Substitutions in a minibinder against a DUF2478 protein

The target is a DUF2478 domain-containing protein from Chloroflexota, possibly a single domain of it: MTYHLGHALPLYALTGPRGAGKTTFCRRLIDLARMAGRDVAGVISPAVVEQGARMGFDVEAIRTAERRIFGRAAPAAGLEIALGRWFFSPATLAWGNHILSTSCPCDALIVDEIGPLELLRGEGWTAALDILRAGDYRIALVVVRPELLDAAHATLPIARCFDVQSDHDKNQLLALFTG

The starting binder, 74 residues long: MKELTEEEKEELEKAIKEILELEIEIIKLNKKGDIKVQIANIIVTLAYGEDINIEEAKEVIKILKEILEELKSQ

A model of the two together, with the target as the first chain:
Amino acid sequence: MTYHLGHALPLYALTGPRGAGKTTFCRRLIDLARMAGRDVAGVISPAVVEQGARMGFDVEAIRTAERRIFGRAAPAAGLEIALGRWFFSPATLAWGNHILSTSCPCDALIVDEIGPLELLRGEGWTAALDILRAGDYRIALVVVRPELLDAAHATLPIARCFDVQSDHDKNQLLALFTG
Amino acid sequence: MKELTEEEKEELEKAIKEILELEIEIIKLNKKGDIKVQIANIIVTLAYGEDINIEEAKEVIKILKEILEELKSQ
């Protein structure tokens, strides 16, 4: 069931202001942990941007590197939920939750990123909260923006928060994820 | 590559604050499982994870206002 029954979970938060490179650092963690022989799982939401212009939204399964289209600026089969100029896939959202729900057990779990819908209502990436609390991993990292840290501590058993703007914090995370 | 003026930085910060306020207001409404609310949550989360510009922030505000009005009409 879990690696840590009866002990504090090695669940950490990564935070930082907008544009501070949280997702880029998560990719570095994923790459280095894999090179160290770790099974890394979870979901990451890569930016789909060309020359400063957003081209869409994707969801990526970390374990397999499979990417699926979440949103684009044109209607297409499966992109049926219109919001502003964008069209979104309910199936990709369900797929991301499925990927999360089957991520554990793993050596390293990364969830990039959760917001107030998850933390305040238990909706959105619903599978993420369940697996983060269950502790069936050697180490986990959840990305949370600074304004939500109090809610995250109230909702999840976060052992420590690391700041992406701190080289010291990033080096400590790298050591934890590769050790 | 262009450095933002202090006025442009202030305008962007105001937009980001409005996004957060709209997001919280949407969440306070007593609705569950709304797919548009779930998608909006992810859009806002991605906007905070990237170096969002003012035009993208205004676009997000428009989307959130549309969702909020729809929820209020239910």

The binder's second helix lies across a hydrophobic patch formed by the target's Phe57, Phe70, Ile81, Leu83 and Phe88, and also meets target Leu117 and Glu118. The first helix reaches target Arg18, Pro116 and Arg145, and the third reaches target Arg54 and Arg85.

No affinity measurements underlie what follows; structures and outcomes alike are computed. Each variant is built on, and compared with, the best design so far, called the baseline.

1. Does serine in place of the binder's Gly49 hurt binding? Prediction: No, it helps. Glycine grazes target Gly19, Lys22 and Glu113, and serine makes similarly light contact with target Gly19, Thr23 and Glu113. Next door, binder Tyr48 gains a backbone hydrogen bond to target Gly19, while binder Leu12 loosens from target Arg18. Serine may help position this end of the second helix against the target loop. This variant becomes the baseline.

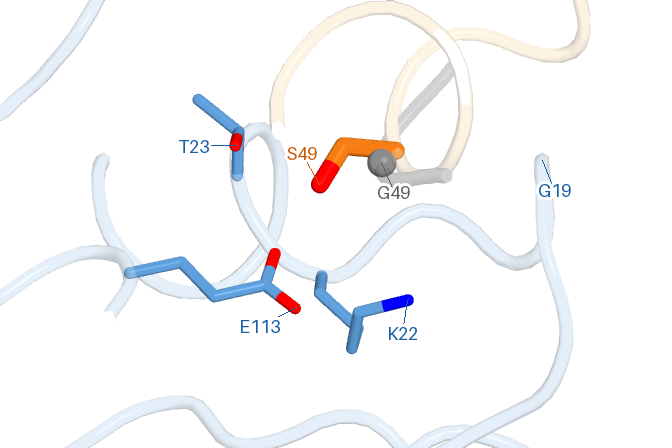
Serine in place of Gly49 beside target Gly19, Lys22, Thr23 and Glu113, with the old side chain gray, the new one orange and target residues blue. Each close-up shows one of several predicted models, with close polar atoms joined by dashes; only those that persist from model to model count as bonds in the text.

2. What is your estimate: does isoleucine in place of the binder's Val37 improve, impair or maintain binding? Prediction: It likely impairs binding. Valine, in the second helix, rests against target Leu117, whereas isoleucine only brushes it despite being larger. The backbone bond from binder Tyr48 to target Gly19 also disappears, suggesting that the extra carbon disturbs how the helix sits. Val37 stays.

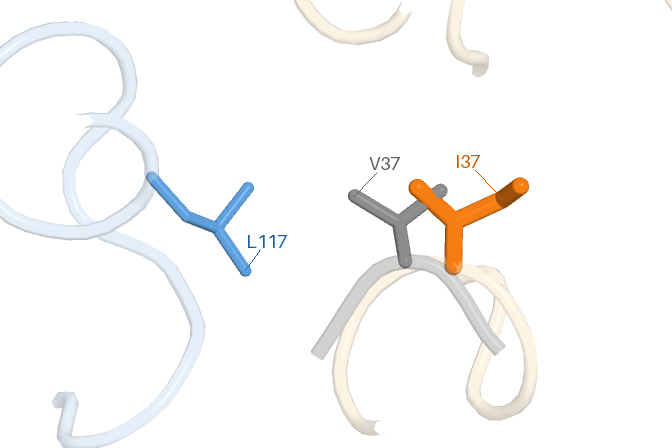
Isoleucine in place of Val37, with target Leu117.

3. Would alanine in place of Leu12, leucine in place of Asn30 and leucine in place of Val37 hurt how this binder sticks to the target? Prediction: Yes, badly. Position 12 has little contact either way. In the binder's first loop, Leu30 keeps a backbone bond to target Arg121 but cannot replace asparagine's hydrogen bond to target Glu123. Leu37 loses its hold on target Leu117, and the binder's Glu13 and Asp51 lose their salt bridges to target Arg18. Any of these losses could contribute, and the baseline stands.

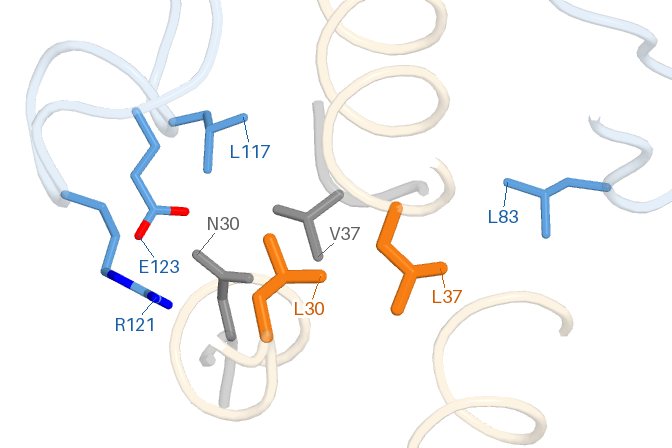
Leucines in place of Asn30 and Val37, with target Leu117, Arg121 and Glu123.

4. Do arginine in place of Glu23, tyrosine in place of Ser49 and serine in place of Glu59 hurt the binder's binding? Prediction: Yes, by a wide margin. Binder Glu23 in the first helix pairs with target Arg145, and binder Glu59 in the third with target Arg85; both salt bridges vanish. Tyr49 lies against target Arg18 and Arg145, but that apparently cannot offset removing acids from a basic surface. None is kept.

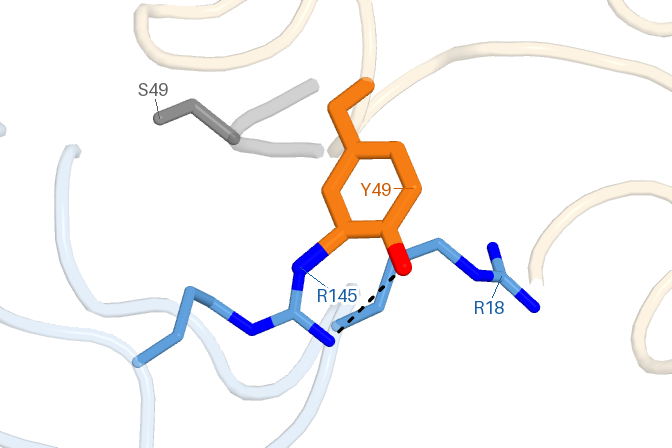
Tyrosine in place of Ser49 near target Arg18 and Arg145, with the old binder laid onto the new pose.

5. Do alanine in place of Gln38, aspartate in place of Asn41 and valine in place of Thr45, all in the binder's second helix, improve, impair or maintain binding? Prediction: They likely impair it severely. Alanine is too short to keep glutamine's close contact with target Leu93, Leu117 and Gly124. Asp41 loses asparagine's hydrogen bonds to the target's Leu117 backbone and Glu118, and puts a negative charge beside that glutamate. Val45 still meets target Glu113. Lost packing and repulsion are both plausible causes. The baseline is unchanged.

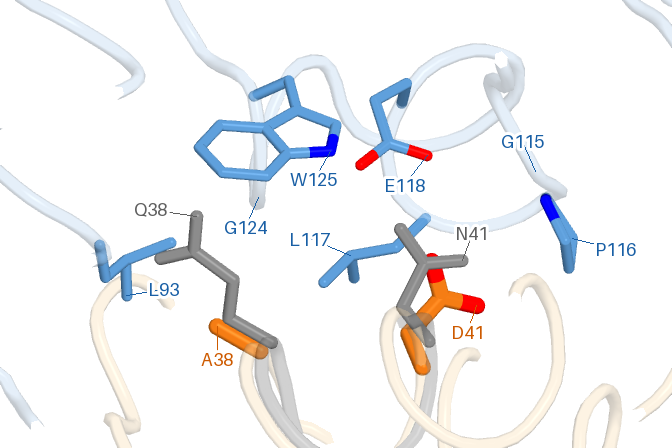
Aspartate in place of Asn41 and alanine in place of Gln38, with target Leu93, Leu117, Glu118 and Gly124.

6. Would alanine in place of Ser49 hurt how this binder sticks? Prediction: Yes, it is expected to hurt. Alanine skims target Gly19, Thr23 and Glu113 as serine does, plus target Lys22, so the contacts do not explain the drop. Since serine outperforms both glycine and alanine, its hydroxyl may suit these polar surroundings. Ser49 stays.

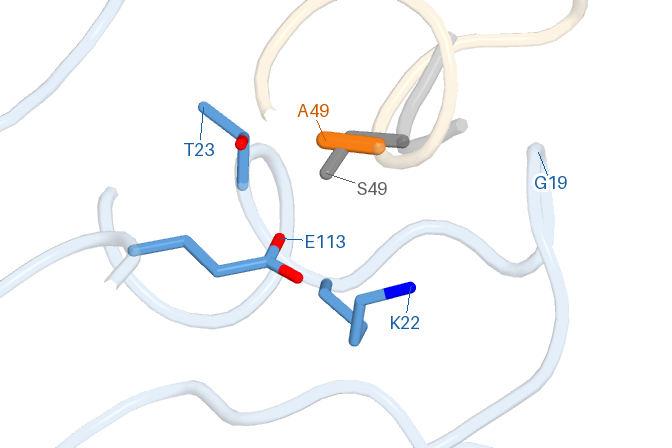
Alanine in place of Ser49, with target Gly19, Lys22, Thr23 and Glu113.

7. Do proline in place of Leu12, lysine in place of Glu23 and glutamate in place of Lys32 hurt the binder's binding? Prediction: Yes, greatly. The complex cannot be modelled reliably, so the new contacts are unknown. Proline may disrupt the first helix, and lysine puts a positive charge where glutamate pairs with target Arg145. The original Lys32 only grazes target Arg121 and Glu123. All three are dropped.

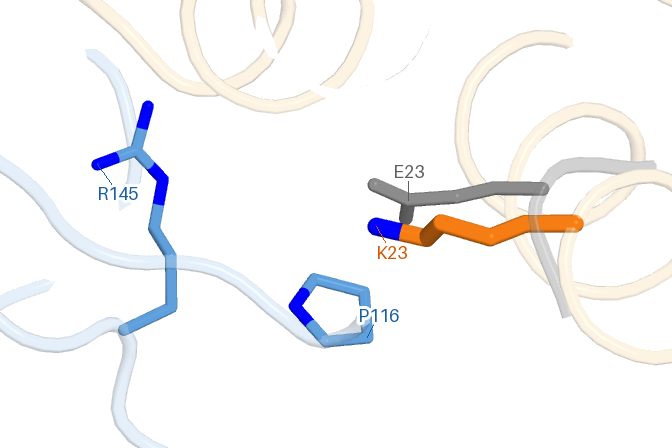
Lysine in place of Glu23, with target Pro116 and Arg145.

8. How do you expect proline in place of Glu23, valine in place of Ile39 and isoleucine in place of Val44 to affect the binder? Prediction: They likely impair binding heavily. No dependable placement on the target emerges. Proline removes the acid facing target Arg145 and may kink the first helix. Valine offers less bulk where Ile39 fills the space among target Phe70, Ile81, Leu83 and Phe88, while binder Val44 has little contact to lose. The baseline holds.

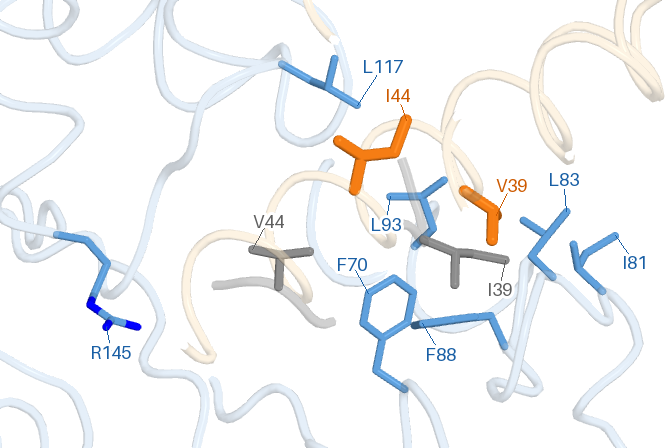
Valine in place of Ile39 and isoleucine in place of Val44, with target Phe70, Ile81, Leu83, Phe88 and Arg145.

9. Would isoleucine in place of Leu20, leucine in place of Gln38 and isoleucine in place of Glu59 hurt how this binder sticks? Prediction: Yes, they should weaken it. Position 20, in the first helix, remains marginal. Leu38 keeps glutamine's contact with target Leu93 but not with target Leu117 or Gly124. Ile59 exchanges the salt bridge to target Arg85 for packing against target Trp86. The hydrophobic replacements seem not to repay what the polar residues provide, and none is retained.

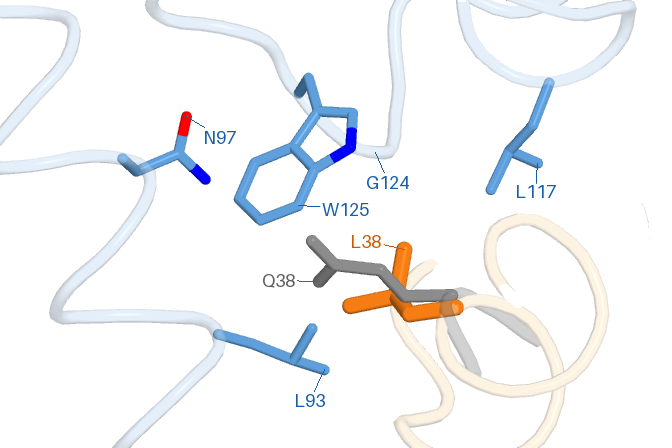
Leucine in place of Gln38, with target Leu93, Leu117 and Gly124.

10. Do aspartate in place of Ile27, phenylalanine in place of Val37 and tryptophan in place of Glu59 hurt the binder's binding? Prediction: Yes, substantially. Asp27, in the first helix, forms a salt bridge with target Arg121 but gives up isoleucine's packing on target Pro116, Leu117 and Arg121. Phe37 still meets target Leu117. Trp59 lies against target Arg54, Phe57 and Trp86, at the cost of the bridge to target Arg85. The new contacts appear worth less than the old, so the baseline remains.

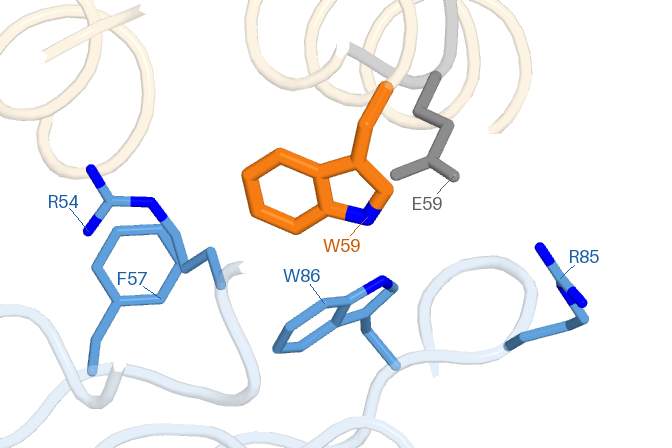
Tryptophan in place of Glu59, with target Arg54, Phe57, Arg85 and Trp86.

11. Do isoleucine in place of Glu23, leucine in place of Ile39 and alanine in place of Ser49 improve, impair or maintain this binder's binding? Prediction: They likely impair it sharply. The model gives no trustworthy pose to inspect. Ala49 is already unfavorable alone, Ile23 cannot pair with target Arg145, and Leu39 may fit the hydrophobic patch differently. The variant is set aside.

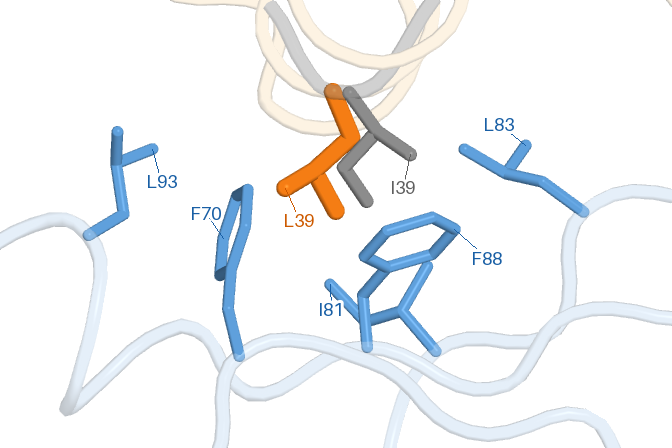
Leucine in place of Ile39, with target Phe70, Ile81, Leu83 and Phe88.

12. Would aspartate in place of Asn41, lysine in place of Ile42 and glutamine in place of Tyr48 hurt how this binder sticks? Prediction: No, they should actually help. Lys42 preserves isoleucine's packing on target Phe70 and Trp125, adds target Leu93, and forms a salt bridge with target Glu118. That charge may offset Asp41, which sits near the same glutamate, as in variant 5, but here keeps the hydrogen bond to the target's Leu117 backbone. Gln48 retains only tyrosine's contact with target Arg145. No substitution can be credited separately, and all three enter the baseline.

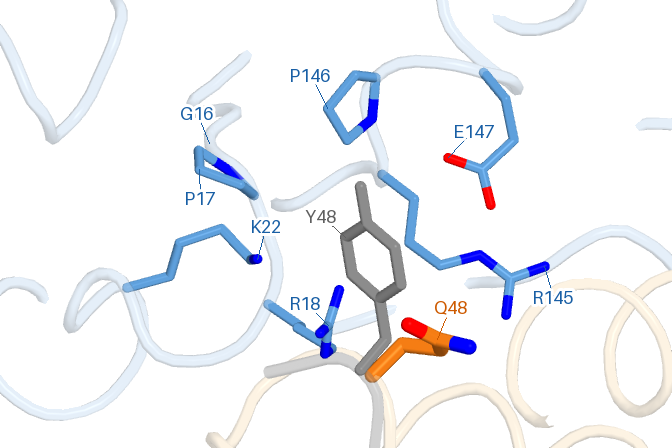
Glutamine in place of Tyr48, with target Pro17, Arg18 and Arg145.

13. Do serine in place of Asp41, asparagine in place of Thr45 and arginine in place of Gln48 hurt the binder's binding? Prediction: No, binding is essentially unchanged. Ser41 removes the like charge near target Glu118 but loses the bond to the target's Leu117 backbone. Asn45 adds a hydrogen bond to target Arg145, and Arg48 a salt bridge to target Glu147, while binder Leu46 loses packing on target Ser45 and Phe70. Gains and losses may cancel. The baseline stays that of variant 12.

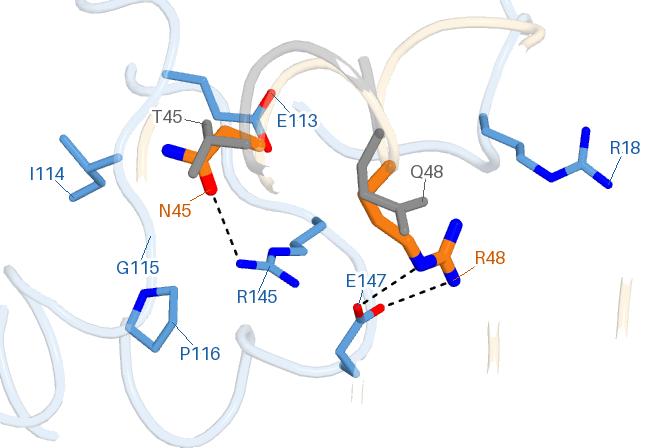
Arginine in place of Gln48 and asparagine in place of Thr45, with target Glu113, Arg145 and Glu147.

14. What is your estimate for glutamate in place of the binder's Ile35: improved, impaired or maintained binding? Prediction: Likely much impaired. Both side chains, early in the second helix, rest on target Pro90, so the contacts alone do not account for this. A reasonable inference is that a charge is costly beside the nonpolar target residues Ile81, Pro90 and Leu93. Ile35 stays.

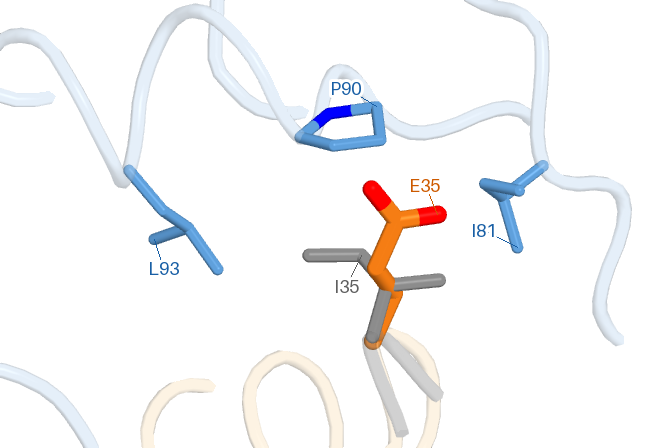
Glutamate in place of Ile35, with target Ile81, Pro90 and Leu93.

15. Would tryptophan in place of Ile16, leucine in place of Ile43 and arginine in place of Gln48 hurt how this binder sticks? Prediction: No, they should help. Trp16, in the first helix, meets target Arg18 as isoleucine does, and Leu43 keeps the contacts with target Phe70 and Phe88. Arg48 adds a salt bridge to target Glu147, packing on target Arg18 and hydrogen bonds to the backbone of target Gly16 and Gly19, despite nearby positive charge from target Lys22 and Arg145. Arg48 also appears in variant 13 without a net gain, so the credit belongs to the combination, which becomes the baseline.

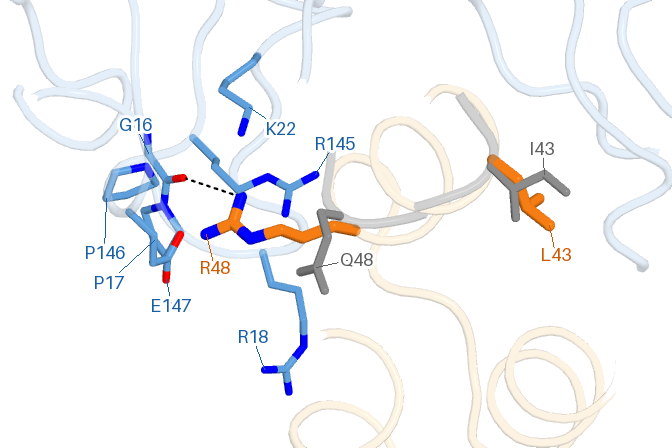
Arginine in place of Gln48 and leucine in place of Ile43, with target Gly16, Arg18, Lys22, Arg145 and Glu147.

16. Do aspartate in place of Glu13, glycine in place of Glu23 and glycine in place of Asp41 hurt the binder's binding? Prediction: Yes, markedly. The shorter Asp13, in the first helix, loses the salt bridge to target Arg18. Gly23 gives up target Pro116 and Arg145, Gly41 gives up target Leu117, and the binder shifts on the target. Glycines may also loosen both helices. None is carried forward.

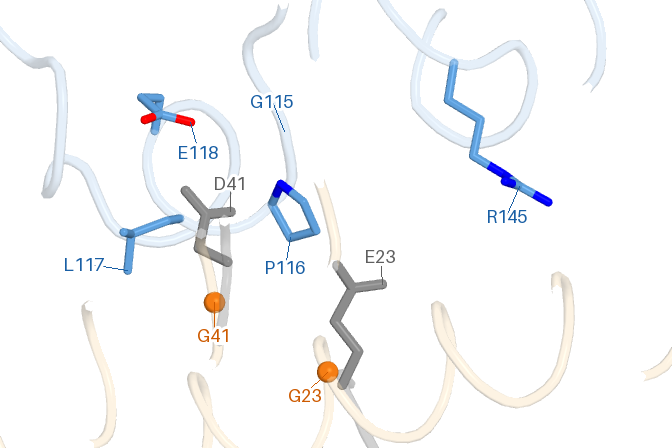
Glycines in place of Asp41 and Glu23, with target Pro116, Leu117, Glu118 and Arg145.

17. Do serine in place of Asn30, isoleucine in place of Gln38 and glutamine in place of Thr45 improve, impair or maintain this binder's binding? Prediction: They likely impair it greatly. Ser30 hydrogen-bonds to target Arg121 instead of Glu123, and Ile38 loses target Gly124. Gln45 gives up threonine's packing on target Glu113 and hydrogen bond to target Arg145. Binder Val37 and Asp41 also lose interactions with target Leu117, suggesting a poorer seat for the second helix. The baseline is retained.

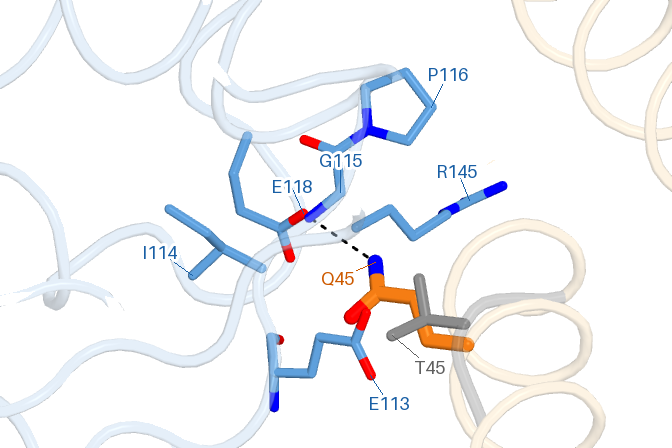
Glutamine in place of Thr45, with target Glu113, Glu118 and Arg145.

The best design is variant 15, which carries Trp16, Asp41, Lys42, Leu43, Arg48 and Ser49. It has a confidently modelled interface and is predicted to bind far better than the start: MKELTEEEKEELEKAWKEILELEIEIIKLNKKGDIKVQIADKLVTLARSEDINIEEAKEVIKILKEILEELKSQ

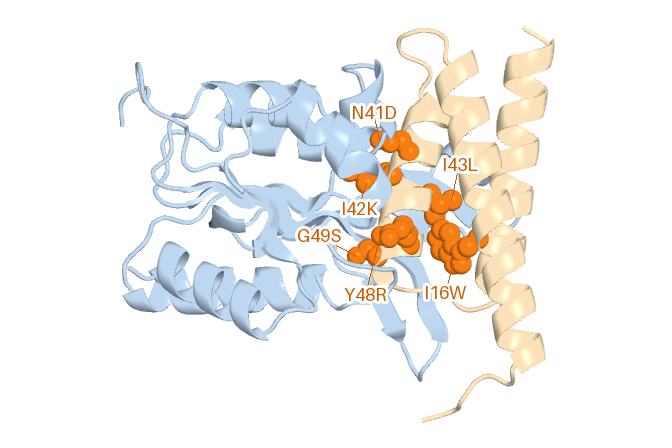
The final complex, target pale blue and binder pale orange, with side chains that differ from the start as orange spheres.

Against this target, the predictions favor a second helix with hydrophobic side chains at binder positions 35, 39, 43 and 46 covering the patch around target Phe70, and with Val37, Gln38 and the first helix's Ile27 gathered around target Leu117. Binder Lys42 combines a long nonpolar stem with a charged tip, which in the final model bonds to the target's Glu113 backbone; Asp41 is favored only in its company. At the end of that helix, the preferred design has Arg48 reaching target Glu147 and a small, polar Ser49 beside target Gly19.

Around this core, the predictions favor binder acids facing target arginines: Glu13 and Asp51 at Arg18, Glu23 at Arg145, Glu50 and Glu56 at Arg54, and Glu59 at Arg85. Single substitutions argue against glutamate at binder position 35, isoleucine at 37, and glycine or alanine at 49. Combined substitutions, which are weaker evidence, argue against replacing Glu23, Gln38 or Glu59, putting an acid at 27, or introducing proline or glycine within the helices.